# Minibinder design against a surface-adhesin protein E-like domain

The target is a surface-adhesin protein E-like domain-containing protein from Betaproteobacteria.

Target sequence: MAKMRIQIFFLILFYTLPSFGREENLDKVKVADGKDYVMYYFKSSIKDLPPDWKKVWVLKNFKPGKADISPKVKSNRTNIVFDCVHKTYYTLSSINYTEYDALSKPALQTASGFNPKEGNIDPNSDLMMTFNQVCK

Starting binder: DLLDNIVKIKRVKDKKGDDVLVIVLKVDGDDDDDFNELKKEAFAFAEKLKAKQVIIIAYNGDSDDEDAEENAKQALSLAKRLVKELAKR

Predicted starting complex, target first:
């Protein structure tokens, strides 16, 4: 009981910090406009992770009927980590929304932990276009 | 409490024999803090179960949200699909 109260106190302290938690919705940069979606990244969301990694939020606005999980899903945000040296990536989380530009409450979120699976970036992909802008 | 929010939990061995834990969570709220708090608790729970990888699927199941039933259906469908795909790898 005493350990639980101490842990809760520390968590509450971290939650009292002020937040500008809307910047990724205001400064999107278009990377691609394809048949299934329009893709952006949020320039102000880019965080450097030493030594050579970068974290970024990516937005997809789906063309009508192109979100594979549900016709009600209109947009998705994905938190991606790029390894700028080895040209690989992994996904920290993915969030589906029922409005364009992530302007709704979250509907569904996935997250991976412990040993996230790194992937190679397809040279001809929208993800490679994002990598080239983020890692430069 | 985390146990009240777990809708489904599956321990799956992938083709390499590594344990992957798939956890479906119902979030009884609609803000990012509710999602993040339950996600942290689910990761801590998964660590005690010593799985090699964990995949969290959390959905907005707030009874006041008109989409709550659809969100649950999507989350369970995604979990079923992920379990099948993991077994192929």
């Amino acid at each position: 009981m005493a350990k639980m109260r101490i842990q809760i106190f520390f968590l509450i302290l971290f939650y009292t910090l002020p937040s500008f938690g809307r910047e990724e919705n205001l400064d999107k940069v278009k990377v691609a406009d394809g048949k299934d979606y329009v893709m952006y990244y949020f320039k102000s969301s880019i965080k450097d992770l030493p030594p050579d990694w970068k974290k970024v939020w990516v937005l997809k606005n789906f063309k009508p009927g192109k979100a594979d999980i549900s016709p009600k899903v209109k947009s998705n945000r994905t938190n991606i980590v790029f390894d700028c040296v080895h040209k690989t990536y992994y996904t920290l989380s993915s969030i589906n929304y029922t409005e364009y530009d992530a302007l709704s409450k979250p509907a569904l979120q996935t997250a991976s932990g412990f040993n996230p699976k790194e992937g190679n970036i397809d040279p001809n992909s929208d993800l490679m276009m994002t990598f080239n802008q983020v890692c430069k | 409490d985390l146990l009240d929010n777990i809708v489904k939990i599956k321990r799956v061995k992938d083709k390499k024999g590594d344990d992957v834990l798939v956890i479906v969570l119902k979030v009884d709220g609609d803000d990012d803090d509710d999602f993040n708090e339950l996600k942290k608790e689910a990761f801590a729970f998964a660590e005690k179960l010593k799985a090699k990888q964990v995949i969290i699927i959390a959905y907005n199941g707030d009874s006041d949200d008109e989409d709550a039933e659809e969100n649950a259906k999507q989350a369970l469908s995604l979990a079923k699909r992920l379990v099948k795909e993991l077994a192929k790898r």

All structures and binding changes described here are computed predictions, not measurements.

## 1. Asp67→His

The Asp67→His variant is predicted to bind about as well as the starting design. In the binder's second helix, Asp67 forms a salt bridge with target Lys72, whereas histidine rests against target Thr98. Either the salt bridge contributes little or the new contact makes up for it. The mutation is not kept.

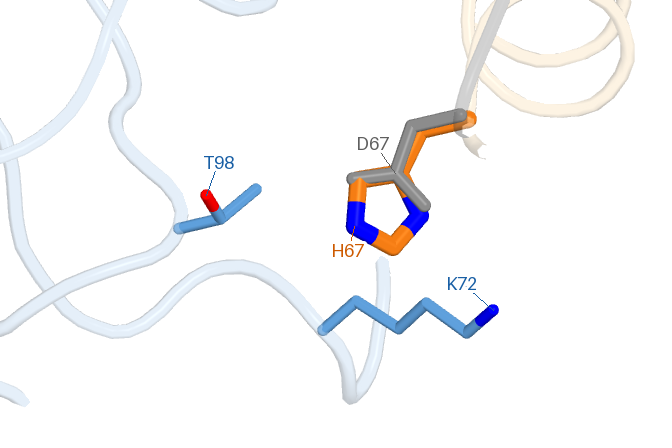
Asp67→His beside target Lys72 and Thr98, with the old side chain in gray, the new one in orange and target residues in blue. Dashes in these pictures mark polar contacts in a single prediction; only those that persist from model to model count as bonds in the text.

## 2. Glu70→Asp

Glu70→Asp makes no real difference to modelled binding. Glu70, also in helix 2, only grazes target Ser70 and Lys72. The shorter aspartate hydrogen-bonds to that serine and lies against the lysine, but binder Gln74 loses its own bond to the serine. This looks like an even trade, and the starting design stays.

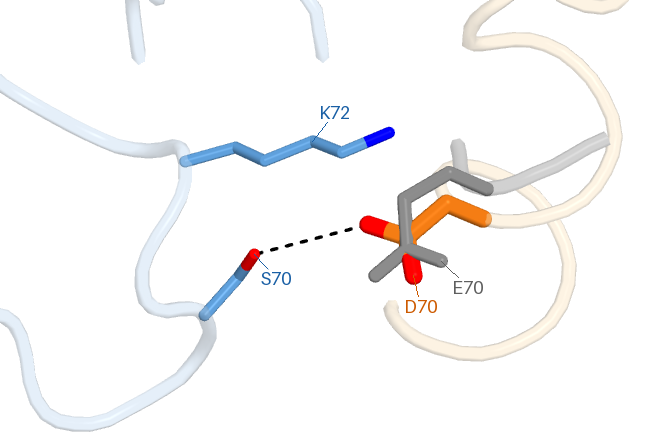
Glu70→Asp with target Ser70 and Lys72.

## 3. Asn60→Ser

If tested, Asn60→Ser is expected to come out level with the starting design. Position 60 lies on the binder's third strand, which pairs with a target strand. Both residues make a backbone hydrogen bond to target Ala107, and serine adds some packing against it. A main-chain bond needs no particular side chain, which may explain the tolerance. Asn60 is retained.

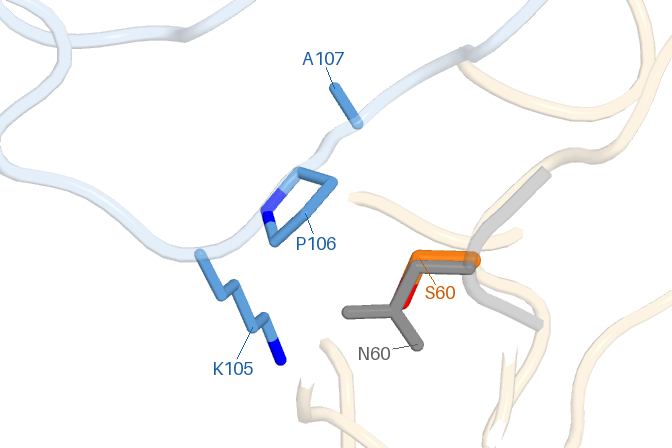
Asn60→Ser near target Lys105, Pro106 and Ala107.

## 4. Val54→Glu

For Val54→Glu, predicted binding is far worse than for the starting design. Val54, on strand 3, forms a backbone hydrogen bond with target Gly113 and packs against Gly113 and Phe114. The variant has no reliable bound arrangement, so its contacts cannot be read. Replacing a strand-favoring, nonpolar side chain with a charged one probably disrupts this snug patch. Valine stays.

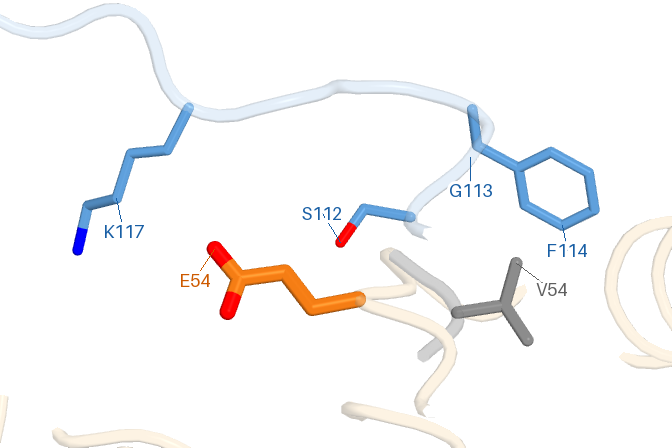
Val54→Glu laid onto the earlier design's pose, with target Ser112, Gly113, Phe114 and Lys117.

## 5. Phe35→Tyr

Modelling Phe35→Tyr suggests essentially unchanged binding. In helix 1, Phe35 lies against target Pro106 and Gln109, while tyrosine keeps only the Gln109 contact. Binder Lys39 and Phe43 also lose touch with target Ala111. The site appears to accept either aromatic ring, but the hydroxyl brings no benefit and is not adopted.

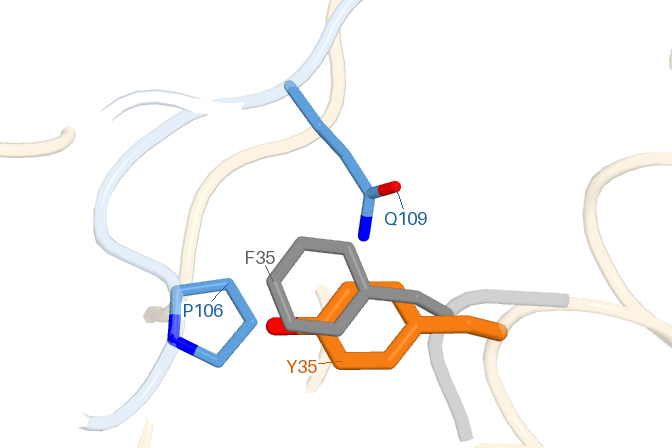
Phe35→Tyr with target Pro106 and Gln109.

## 6. Ala46→Val

The Ala46→Val variant is predicted to be much less able to bind than the starting design. Ala46, in helix 1, sits against target Phe114, and with valine the model finds no convincing complex. The likely cause is crowding, since two extra methyl groups must fit beside the ring, though valine also suits helices less well. Alanine stays.

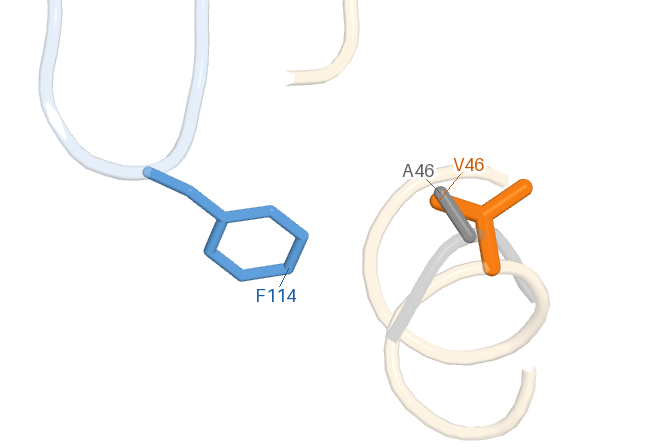
Ala46→Val beside target Phe114.

## 7. Arg89→Ala

I read the prediction for Arg89→Ala as neutral for binding. The binder's last residue places a positive charge near target Lys117, and alanine removes it without making any lasting contact. Any repulsion at this presumably mobile chain end seems too weak to matter. The starting design remains the best so far.

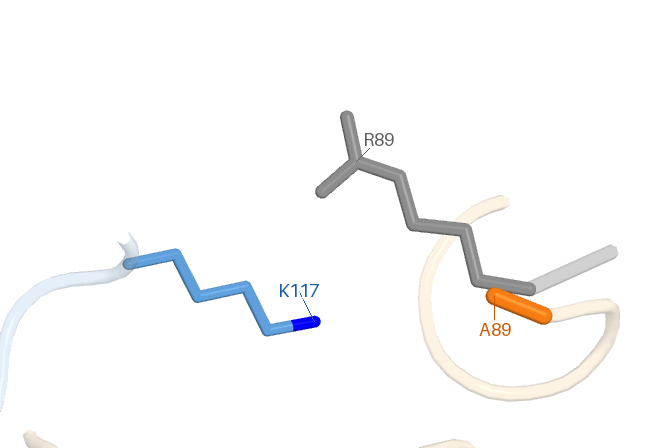
Arg89→Ala near target Lys117.

## 8. Ala75→Glu

At the bench, Ala75→Glu would be expected to fall far behind the starting design. Ala75, in helix 2, only brushes target Leu108, and the variant cannot be placed on the target with confidence. So slight a contact does not explain the loss. A larger, charged side chain may clash near the leucine or disturb the binder's own packing. The mutation is dropped.

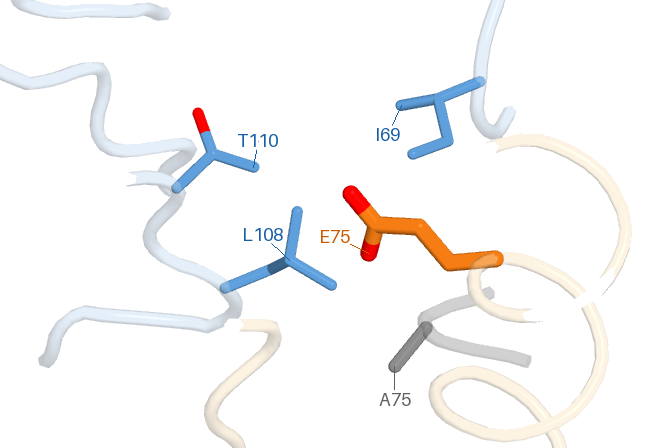
Ala75→Glu laid onto the earlier design's pose, with target Ile69, Leu108 and Thr110.

## 9. Ile55→Glu

Ile55→Glu improves predicted binding over the starting design. On strand 3, Ile55 makes only glancing contact with target Ala111 and Ser112. Glutamate packs against Ser112 and hydrogen-bonds to it, a reasonable match for a hydroxyl that isoleucine cannot bond with.

Other contacts shift too. Binder Asp32 gains a salt bridge with target Arg22, binder Phe35 meets target Leu108, and binder Asn60 settles against target Ala107, while binder Phe43 leaves target Ala111. The gain may therefore be spread across the interface. This variant becomes the best design so far.

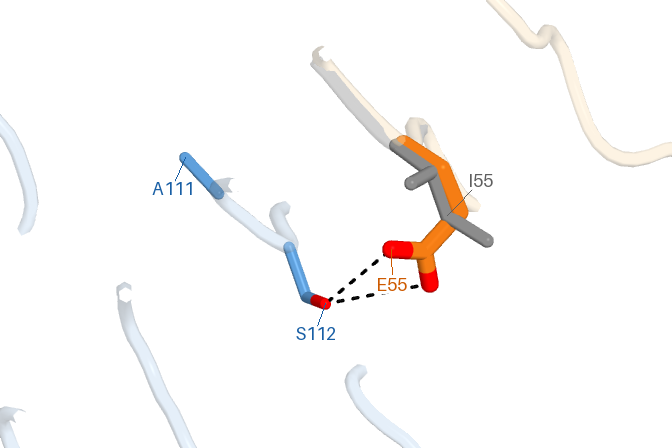
Ile55→Glu with target Ala111 and Ser112, the old binder laid onto the new pose.

## 10. Ile57→Glu

Modelling Ile57→Glu points to much poorer binding than the best design so far. Ile57, two residues along the same strand, lightly touches target Leu108, Gln109 and Thr110. Glutamate here yields no dependable complex. Those light contacts do not account for the drop, but a charge beside the leucine, in the middle of the paired strands, may be poorly solvated. Isoleucine is kept.

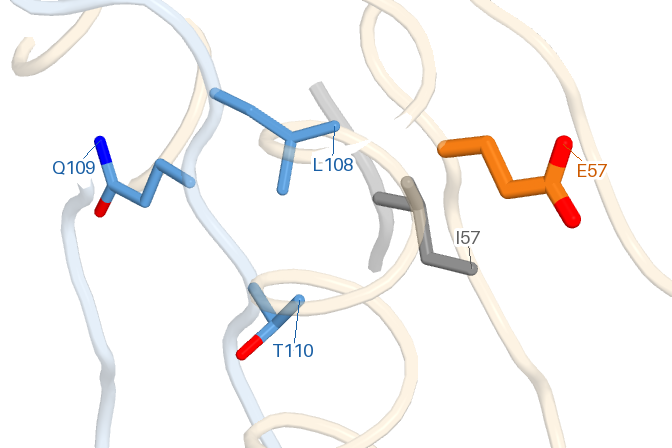
Ile57→Glu laid onto the earlier design's pose, with target Leu108, Gln109 and Thr110.

## 11. Glu55→Asn

The Glu55→Asn variant is predicted to bind less well than the best design so far. Asparagine keeps the hydrogen bond to target Ser112 but no longer packs against it. Salt bridges from binder Asp32 to target Arg22 and from binder Glu70 to target Lys72 disappear, although binder Phe43 regains target Ala111. The hydrogen bond alone seems insufficient, so glutamate's reach or charge probably matters. Glu55 stays.

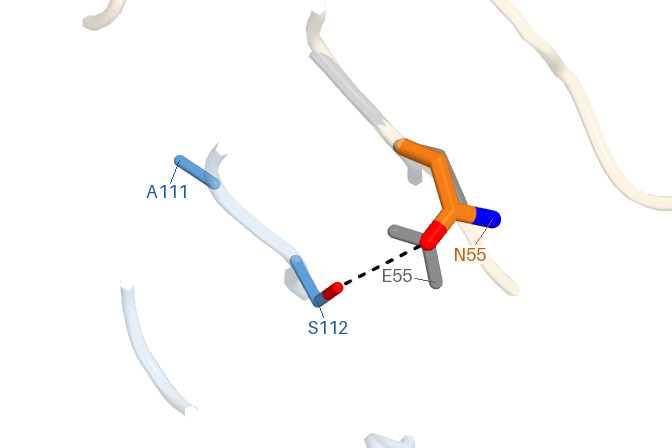
Glu55→Asn with target Ala111 and Ser112.

## 12. Arg81→Glu

As I see it, Arg81→Glu is neither a gain nor a loss in predicted binding. Arg81, in helix 2, forms a salt bridge with target Asp68. Glutamate finds no steady partner, and binder Glu70 stops packing against target Lys72. Tolerance of a full charge reversal suggests that this bridge is exposed and worth little. The best design so far is unchanged.

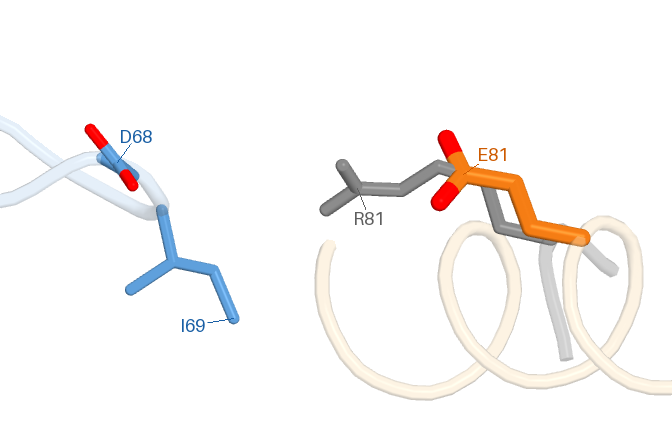
Arg81→Glu near target Asp68 and Ile69.

## 13. Asp32→Glu

If tested, Asp32→Glu is expected to come out ahead of the best design so far. In helix 1, Asp32 forms salt bridges with target Arg22 and Arg77. Glutamate gives up Arg22 but keeps Arg77, packs against target Ile95 and hydrogen-bonds to target Tyr97. The extra methylene apparently provides the reach for this mixed polar and nonpolar site.

Binder Glu70 loses its contacts with target Ser70 and Lys72, which suggests they are dispensable. Glu32 is carried forward alongside Glu55.

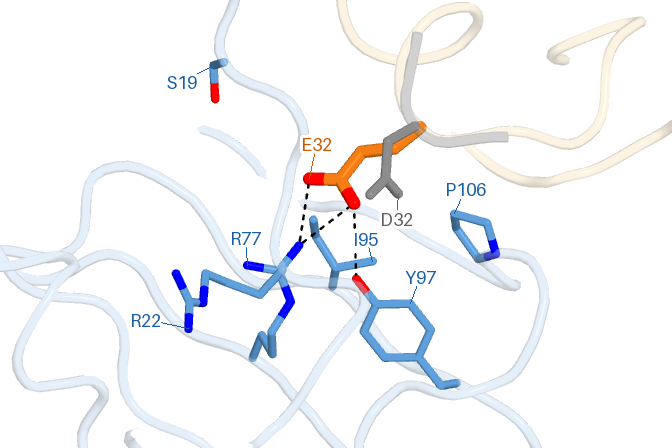
Asp32→Glu with target Ser19, Arg22, Arg77, Ile95, Tyr97 and Pro106.

## 14. Asp67→His

On the Glu32/Glu55 background, Asp67→His gives about the same predicted binding as the best design so far. The salt bridge to target Lys72 again goes, and this time histidine lies against both Lys72 and Thr98. Similar results on two backgrounds suggest that this position does not need a negative charge. Asp67 remains.

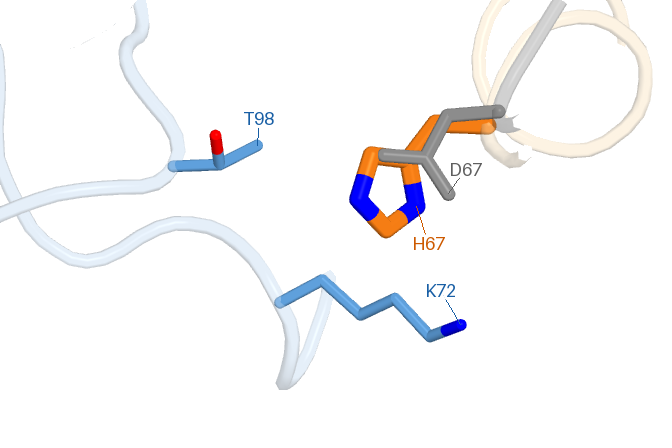
Asp67→His with target Lys72 and Thr98.

## 15. Glu47→Lys

Calculations on Glu47→Lys suggest binding on a par with the best design so far. Either residue at this helix 1 position just skims target Phe114. Unlike its neighbor Ala46, it probably points mostly into solvent, where the sign of the charge matters little. The mutation is not kept.

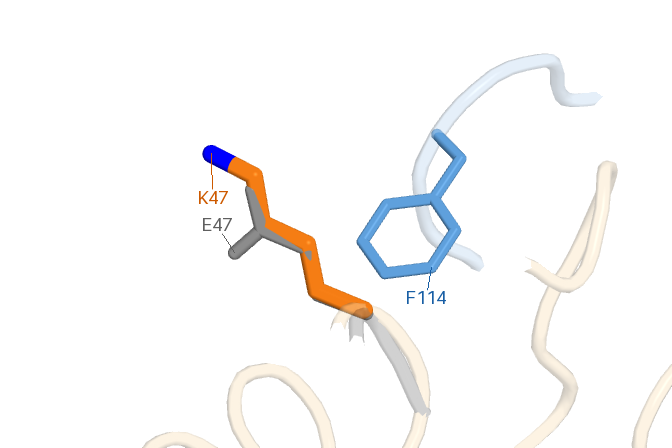
Glu47→Lys near target Phe114.

## 16. Lys52→Phe

The Lys52→Phe variant is predicted to bind about as well as the best design so far. Lys52, in the loop before strand 3, hydrogen-bonds through its backbone to target Asn115. Phenylalanine preserves that bond, and both it and binder Gln53 now pack against Asn115, while binder Arg89 comes near the like charge of target Lys117. The added contact brings no net advantage, and lysine stays.

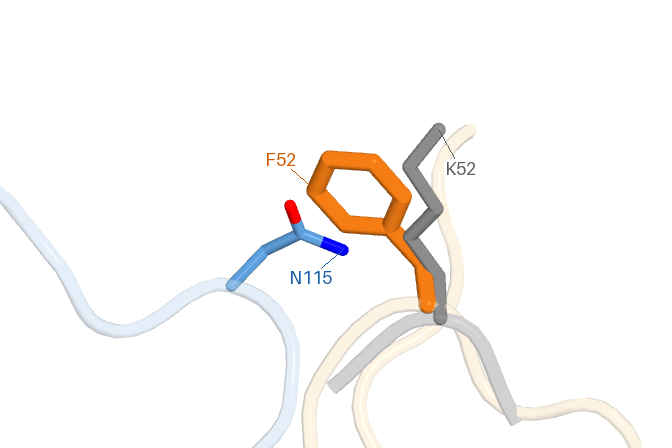
Lys52→Phe beside target Asn115.

## The final design and what the target favors

The best design overall is Asp32→Glu/Ile55→Glu. It is predicted to bind far better than the starting design, with a confidently modelled interface.

Final binder: DLLDNIVKIKRVKDKKGDDVLVIVLKVDGDDEDDFNELKKEAFAFAEKLKAKQVEIIAYNGDSDDEDAEENAKQALSLAKRLVKELAKR

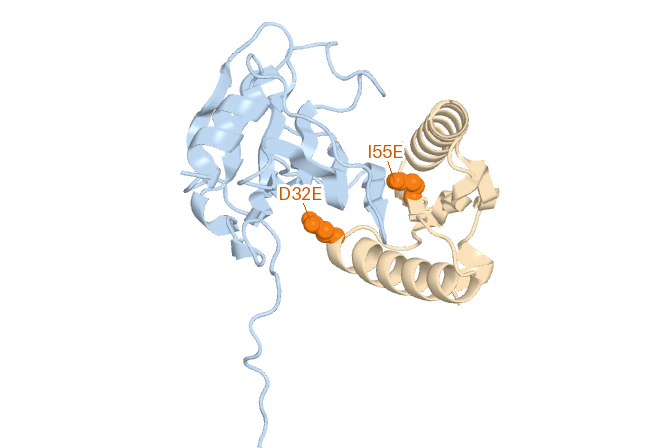
The final complex, with the target in pale blue, the binder in pale orange and the side chains that differ from the start as orange spheres.

The predictions favor a binder built around strand pairing. Binder Val54, Ile56, Ala58 and Asn60 form backbone hydrogen bonds with target Gly113, Ala111, Gln109 and Ala107, respectively. Helix 1 lies alongside, with an aromatic residue at binder position 35 over target Pro106, Leu108 and Gln109, and a small alanine at 46 against target Phe114.

They also favor glutamate at two binder positions. At 55 it meets target Ser112 and is preferred to isoleucine or asparagine. At 32 it reaches target Arg77, Ile95 and Tyr97 and is preferred to aspartate.

The changes to avoid are glutamate in place of binder Val54, Ile57 or Ala75, and valine in place of Ala46. These sites appear to want nonpolar side chains, probably small ones at 46 and 75, and light contact with the target does not mean a position is free to change. Binder positions 47, 52, 60, 67, 70, 81 and 89 tolerate the substitutions tried, but altering their charges or adding contacts there brings no predicted gain in binding.